Client: The target is the antitoxin VbhA domain-containing protein from Polyangiaceae, and the binder is a nanobody. Both are numbered sequentially along the chains given here.
Target: MRSKTETVAGLRRMLNEMLAARERGESAPRLSRTQGYMDGYMRALLDSGQVTRQELLEIVAVERARVSGPATAEIHPASLSA
Starting nanobody: QVQLQESGGGLVQAGGSLRLSCAASGNIPSGSLMGWYRQAPGKEREFVAGIVRTGNAVYADSVKGRFTISRDNAKNTVYLQMNSLKPEDTAVYYCAVQEPFLFRILEERHYWGQGTQVTVSS
What does the site look like?

Consultant: It is a helical surface. Greasy target residues (M18, L31, M42, L46, L57, V60, A61, V62) sit among several arginines (R12, R22, R43, R64, R66), with the acids D39 and E58 nearby. In the starting model, the binder's CDR3 does most of the work: L102, F103, I105 and L106 cover the greasy patches, and E108 pairs with the target's R64. CDR1 and CDR2 reach Q54, E58 and A61. Structures and outcomes alike are computed from modelled interfaces; nothing here has been tested at the bench.

Client: Take a mutant with three substitutions: L to Y at position 33 in CDR1, and F to R at 103 and R to T at 104 in CDR3. What happens?

Consultant: In the starting design, L33 rests against the target's A61, F103 covers D39, M42 and R43, and R104 hydrogen-bonds D39 through its backbone. The mutant shows a predicted loss, so the starting design remains the incumbent. The model settles on no reliable pose, leaving no new contacts to read. One plausible factor is that R103 puts positive charge near the target's R43, but the three substitutions cannot be separated.

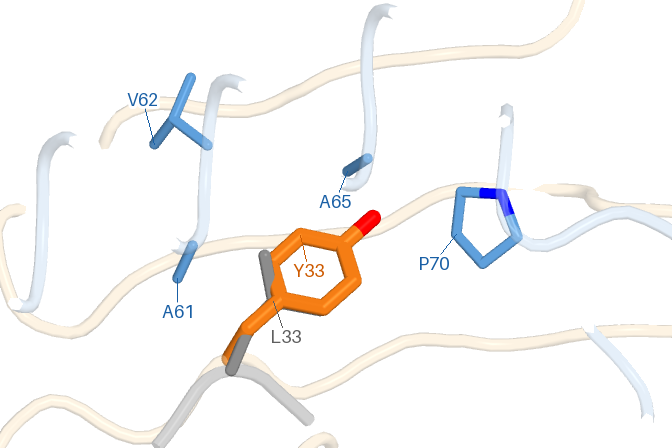
L33Y on the binder, near target residues A61, V62 and A65, with the old side chain in gray, the new one in orange and the target in blue. Here and below, any dashes link polar atoms that lie close in one sampled model; the description keeps to bonds found in a majority of the models.

Client: And S to L at position 30 in CDR1, V to Y at 52 in CDR2, with Q to R at 98 and E to T at 107 in CDR3?

Consultant: S30 hydrogen-bonds the target's Q54, V52 lies against E58, Q98 covers A61 and R64, and E107 only grazes Q35. The predicted effect is negative, and the incumbent stays. Again the modelled pose is too uncertain to give new contacts. R98 would bring a positive charge towards the target's R64, which may contribute, though no single substitution can be blamed.

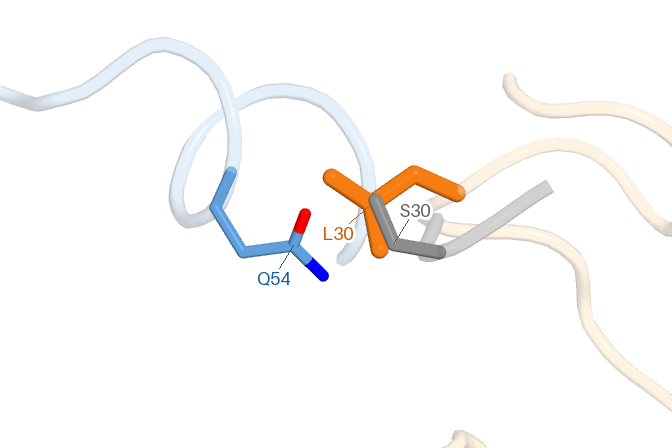
S30L laid onto the earlier design's pose, with target residue Q54.

Client: Consider a single substitution in CDR2, N to E at position 56. N56 has no steady contact with the target. Does E change that?

Consultant: This one brings a large predicted gain, and the mutant becomes the new incumbent. E56 forms a salt bridge with the target's R12 and also lies against V62, while E108 no longer pairs with R64. The likely reason is charge: an acid now faces an arginine that N56 left unanswered.

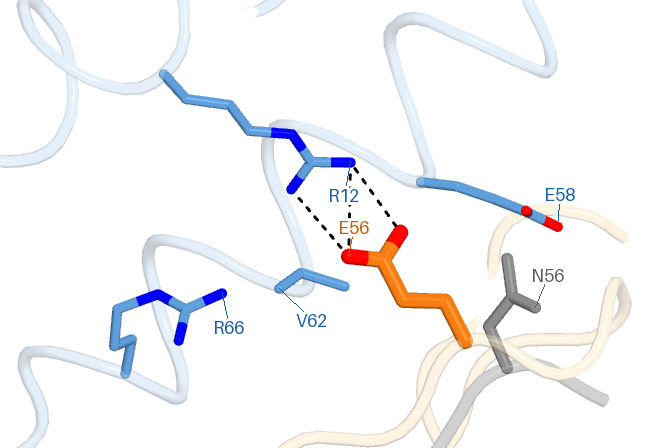
N56E in CDR2, with target residues R12, E58, V62 and R66.

Client: With E56 in place, what about P to Q at position 29 in CDR1? P29 makes no steady contact either.

Consultant: No real change is predicted, so the incumbent is kept. Q29 finds no steady partner. Elsewhere the backbone of E107 gains a hydrogen bond to R64, while the backbone bonds of S30 to Q54 and F101 to R64 disappear, as does W112's contact with I75. A side chain that touches nothing before or after would be expected to matter little.

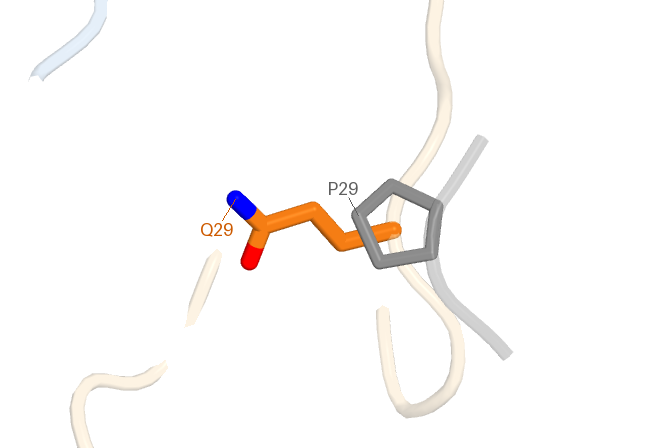
P29Q in CDR1, with no target residue close enough to be drawn.

Client: Next, E to H at position 108, late in CDR3. In the incumbent, E108 pairs with the target's R22 and lies against R64.

Consultant: A predicted loss, so E108 stays in the incumbent. H108 still rests on R64, but the salt bridge to R22 is gone. F101 also leaves R64, and W112 loses a backbone hydrogen bond with H76. Giving up a negative charge beside two arginines probably explains much of it.

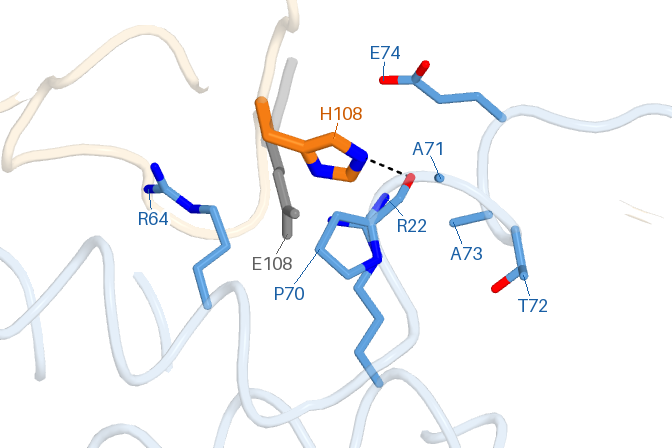
E108H in CDR3, with target residues including R22, R64 and E74.

Client: Back to CDR2: V to H at position 52, where V52 sits against the target's E58 and V62.

Consultant: The predicted effect is strongly negative, and the incumbent is unchanged. No dependable pose emerges, so the contacts of H52 are unknown. Swapping a small greasy side chain for a larger polar one beside V62 may be the problem.

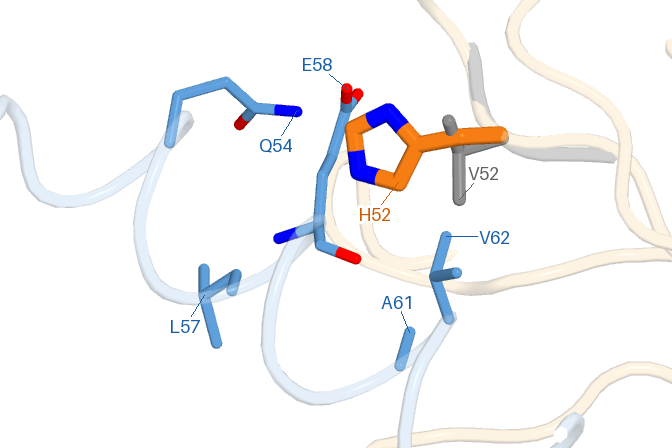
V52H laid onto the earlier design's pose, with target residues including E58, A61 and V62.

Client: Would V to R at the same position 52 be different, given that E58 is an acid?

Consultant: It fares no better: a large predicted loss, with V52 retained. The possible attraction between R52 and E58 does not rescue the mutant, and its pose is also unreliable. As with H52, a long polar side chain seems to suit this spot poorly.

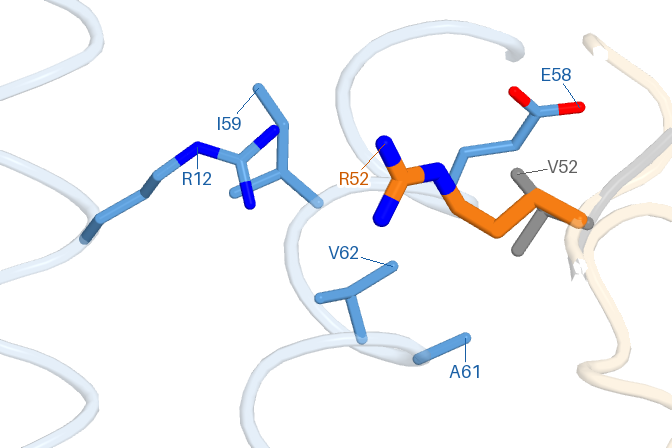
V52R laid onto the earlier design's pose, with target residues including R12, E58 and V62.

Client: Now four together: V to Y at 52 and E to G at 56 in CDR2, then I to L at 105 and L to Y at 106 in CDR3.

Consultant: Much is at stake here. V52 meets E58 and V62; E56 pairs with R12 and touches V62; I105 covers L15, M18, V60 and R64; L106 sits among M18, R22, L31 and Q35. I105 and L106 also make backbone hydrogen bonds, I105 to R64 and L106 to R22 and Q35. The mutant suffers a large predicted loss, and the incumbent holds. The model offers no clear replacement contacts. G56 does remove the acid facing R12, a likely cost, but the others may matter as much.

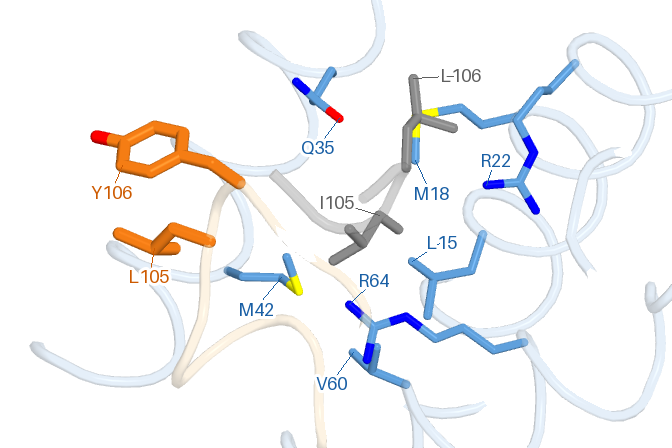
I105L and L106Y laid onto the earlier design's pose, with target residues including M18, Q35, V60 and R64.

Client: What of S to N at 30 in CDR1, V to K at 52 in CDR2 and E to W at 99 in CDR3?

Consultant: S30 hydrogen-bonds Q54, V52 touches E58 and V62, and E99 lies at the margin near R64. Here too the predicted loss is large, and none of the three is carried forward. The pose is unclear. K52 is another long, polar replacement for V52, in keeping with the results for H and R alone, but N30 and W99 could also contribute.

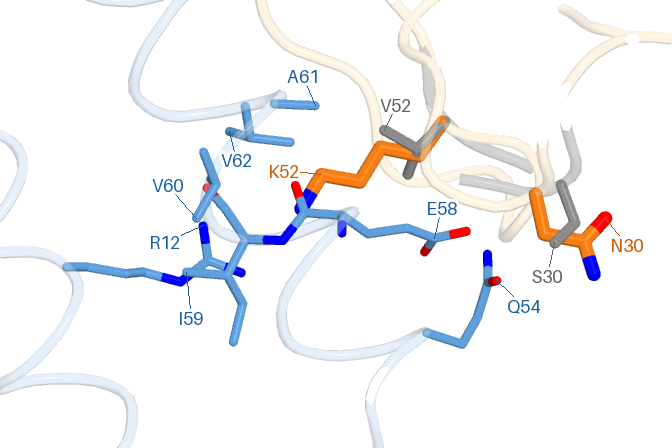
S30N and V52K laid onto the earlier design's pose, with target residues including Q54, E58 and V62.

Client: A smaller step: L to V at position 33 in CDR1. L33 rests against the target's A61, V62 and A65.

Consultant: Small as it is, the predicted effect is strongly negative, and the incumbent keeps L33. The model gives no trustworthy view of V33. V is greasy too but shorter, so it may fill less of the space against those residues.

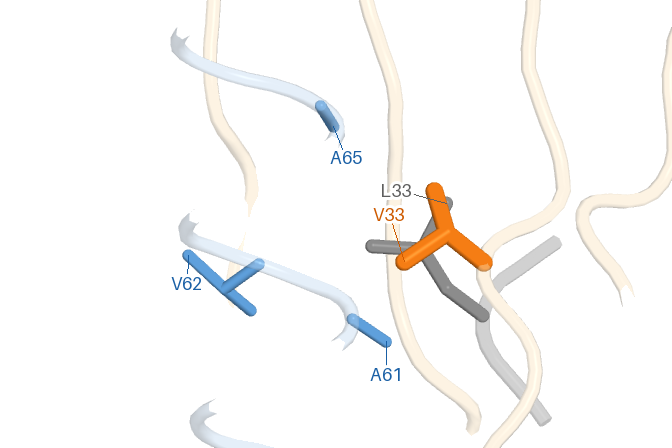
L33V in CDR1, with target residues A61, V62 and A65.

Client: Then P to Q at 29 and S to I at 30 in CDR1, with P to E at 100 in CDR3?

Consultant: P29 has no steady contact, S30 hydrogen-bonds Q54, and P100 only skims L57. Together the substitutions give a predicted gain, and the mutant becomes the new incumbent. The whole pose shifts. Q29 now touches L57, I30 lies on Q54, and E100 pairs with R64 while covering V60 and A61. V58 and F103 gain contacts; L33 and Q98 lose some. Acid meeting arginine at E100 is an attractive explanation, but the three are not separated.

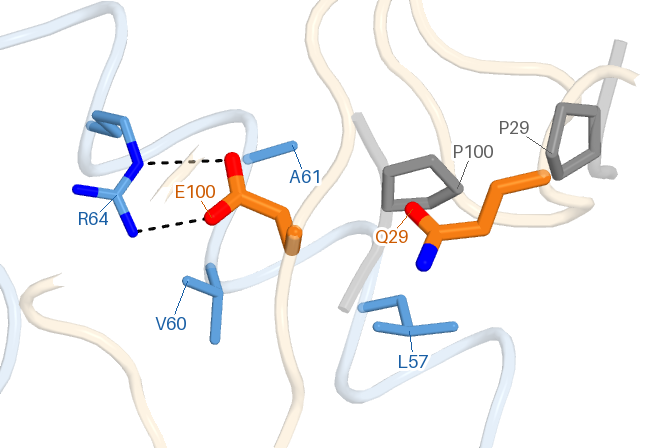
P100E and P29Q, with target residues L57, V60, A61 and R64.

Client: Return to CDR2, with E to L at position 56. E56 now pairs with both R12 and R66, and touches V62.

Consultant: A predicted loss, so E56 remains. L56 keeps the contact with V62 but cannot form either salt bridge, and Q29 and V58 lose contacts as well. This points to charge, rather than greasy contact alone, as what E56 contributes.

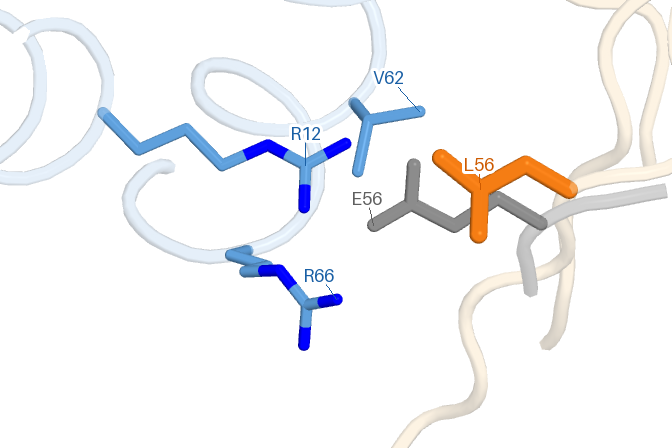
E56L in CDR2, with target residues R12, V62 and R66.

Client: How about E to D at 56, Q to K at 98, E to D at 100 and F to Y at 103?

Consultant: E56 pairs with R12 and R66, and E100 with R64. Q98 hydrogen-bonds the backbone of A61 and lies on R64, and F103 covers D39, M42, R43 and L46. The mutant takes a large predicted loss, leaving the incumbent as it was. No firm pose is available. Both acids become shorter, which may weaken their reach, while K98 adds positive charge near R64; the model cannot apportion the effect.

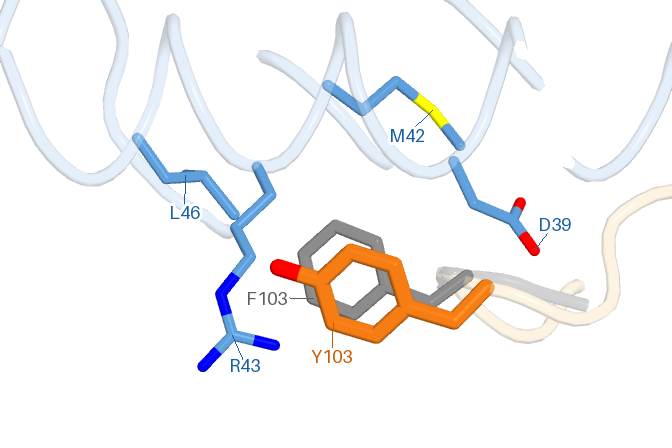
F103Y in CDR3, with target residues D39, M42, R43 and L46.

Client: Another group: S to A at 32 in CDR1, T to S at 54 in CDR2, and R to N at 104 with E to H at 108 in CDR3.

Consultant: S32 touches nothing steadily, T54 hydrogen-bonds E58, R104 only brushes Q35 and D39, and E108 pairs with R22 and R64. The group yields a predicted gain and is carried forward as the new incumbent. S54 keeps its bond to E58 and adds one from its backbone, N104 hydrogen-bonds Q35, and H108 hydrogen-bonds R64. A32 still has no steady contact. E to H at 108 alone was predicted to be worse in an earlier incumbent; here E100 already supplies an acid to R64, which may soften the cost.

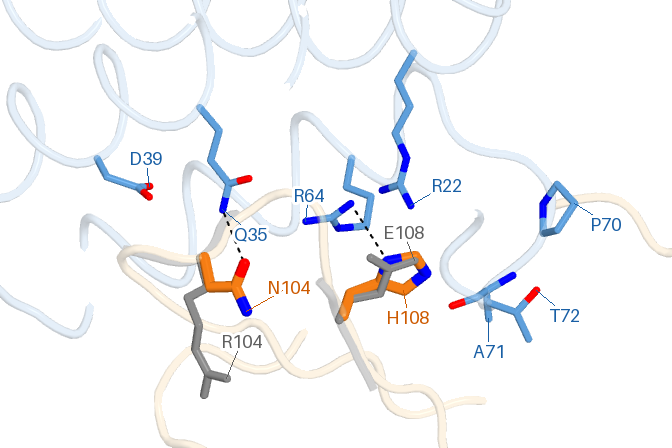
E108H and R104N in CDR3, with target residues including R22, Q35, D39 and R64.

Client: Staying in CDR3, F to I at 101, I to V at 105 and E to K at 107?

Consultant: F101 has no steady contact, I105 covers M18, M42 and V60, and E107 bonds R64 through its backbone, as does I105. The predicted effect is essentially neutral, so the incumbent stands. V105 loses V60 but keeps the rest, and K107 keeps its backbone bond. V is greasy like I, only slightly smaller, which fits the small effect.

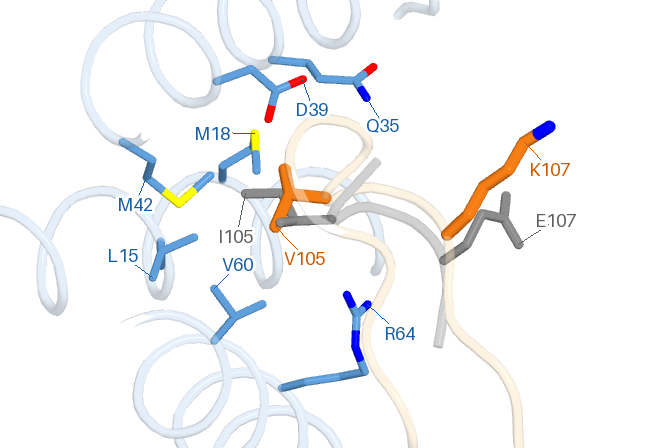
I105V and E107K in CDR3, with target residues including M18, M42, V60 and R64.

Client: And G to N at 31 and L to I at 33 in CDR1, with E to D at 100 and L to I at 106 in CDR3?

Consultant: G31 lies loosely near L57 and E58, L33 meets A61 and V62, E100 pairs with R64, and L106 sits among M18, R22, L31 and Q35. A large predicted loss follows, and none of the four is adopted. The pose shifts: N31 touches L57, I33 loses V62, D100 keeps its salt bridge but leaves R64's greasy portion, and I106 loses M18 and its backbone bond to R22. Poorer greasy contact is a reasonable inference, without a single culprit.

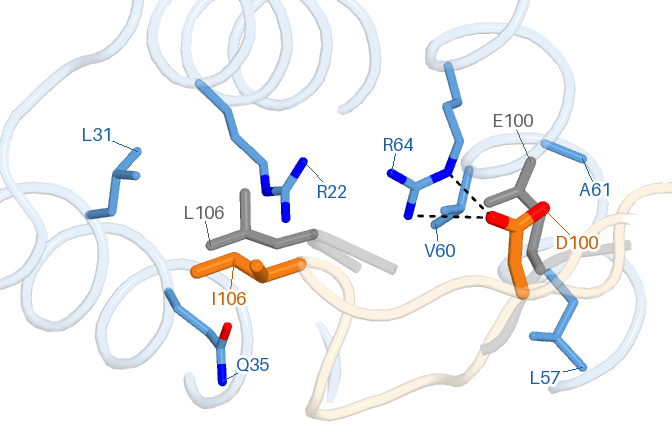
L106I and E100D in CDR3, with target residues including R22, L31, Q35 and R64.

Client: Which design comes out best overall?

Consultant: The mutant that introduced A32, S54, N104 and H108, which also carries E56, Q29, I30 and E100. It is predicted to be far better than the start, though its modelled interface is only moderately certain.
Best design: QVQLQESGGGLVQAGGSLRLSCAASGNIQIGALMGWYRQAPGKEREFVAGIVRSGEAVYADSVKGRFTISRDNAKNTVYLQMNSLKPEDTAVYYCAVQEEFLFNILEHRHYWGQGTQVTVSS

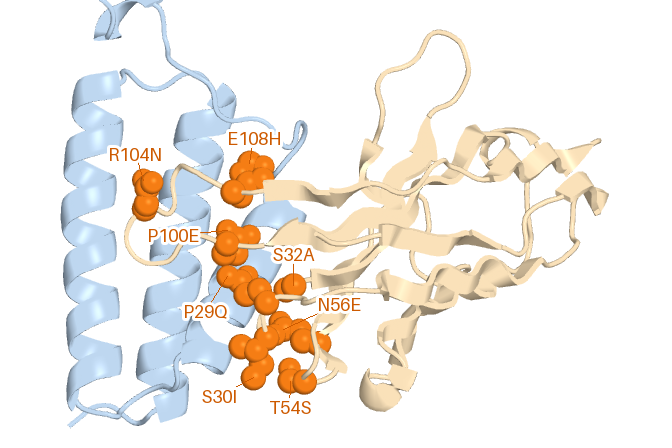
The whole complex, target in pale blue and nanobody in pale orange, with the side chains that differ from the start as orange spheres.

Client: What, then, does this target want from a binder?

Consultant: The predictions favor acids facing its arginines and compact greasy side chains between them. The clearest case is position 56: E brings a large predicted gain beside R12, and L, which keeps only the greasy contact, gives some of it back. E100 facing R64 looks useful too, but it arrived with other substitutions.

Position 52 favors V. H and R each bring a large predicted loss alone, and Y and K appear only in losing groups. Position 33 favors L, since even V is predicted to be much worse. In CDR3, L102, F103, I105 and L106 cover the greasy surface. V at 105 appears tolerable, while changes at 103 and 106 occur only in losing groups, so caution is wiser than a firm rule.

Polar side chains suit the edges: S54 by E58 and N104 by Q35, though their individual value is unproven. Position 108 depends on context, with H unfavorable alone but present in the best design. What to avoid is bulky polar side chains at 52, a shortened L33, loss of the acid at 56 and, more tentatively, added positive charge near R43 or R64.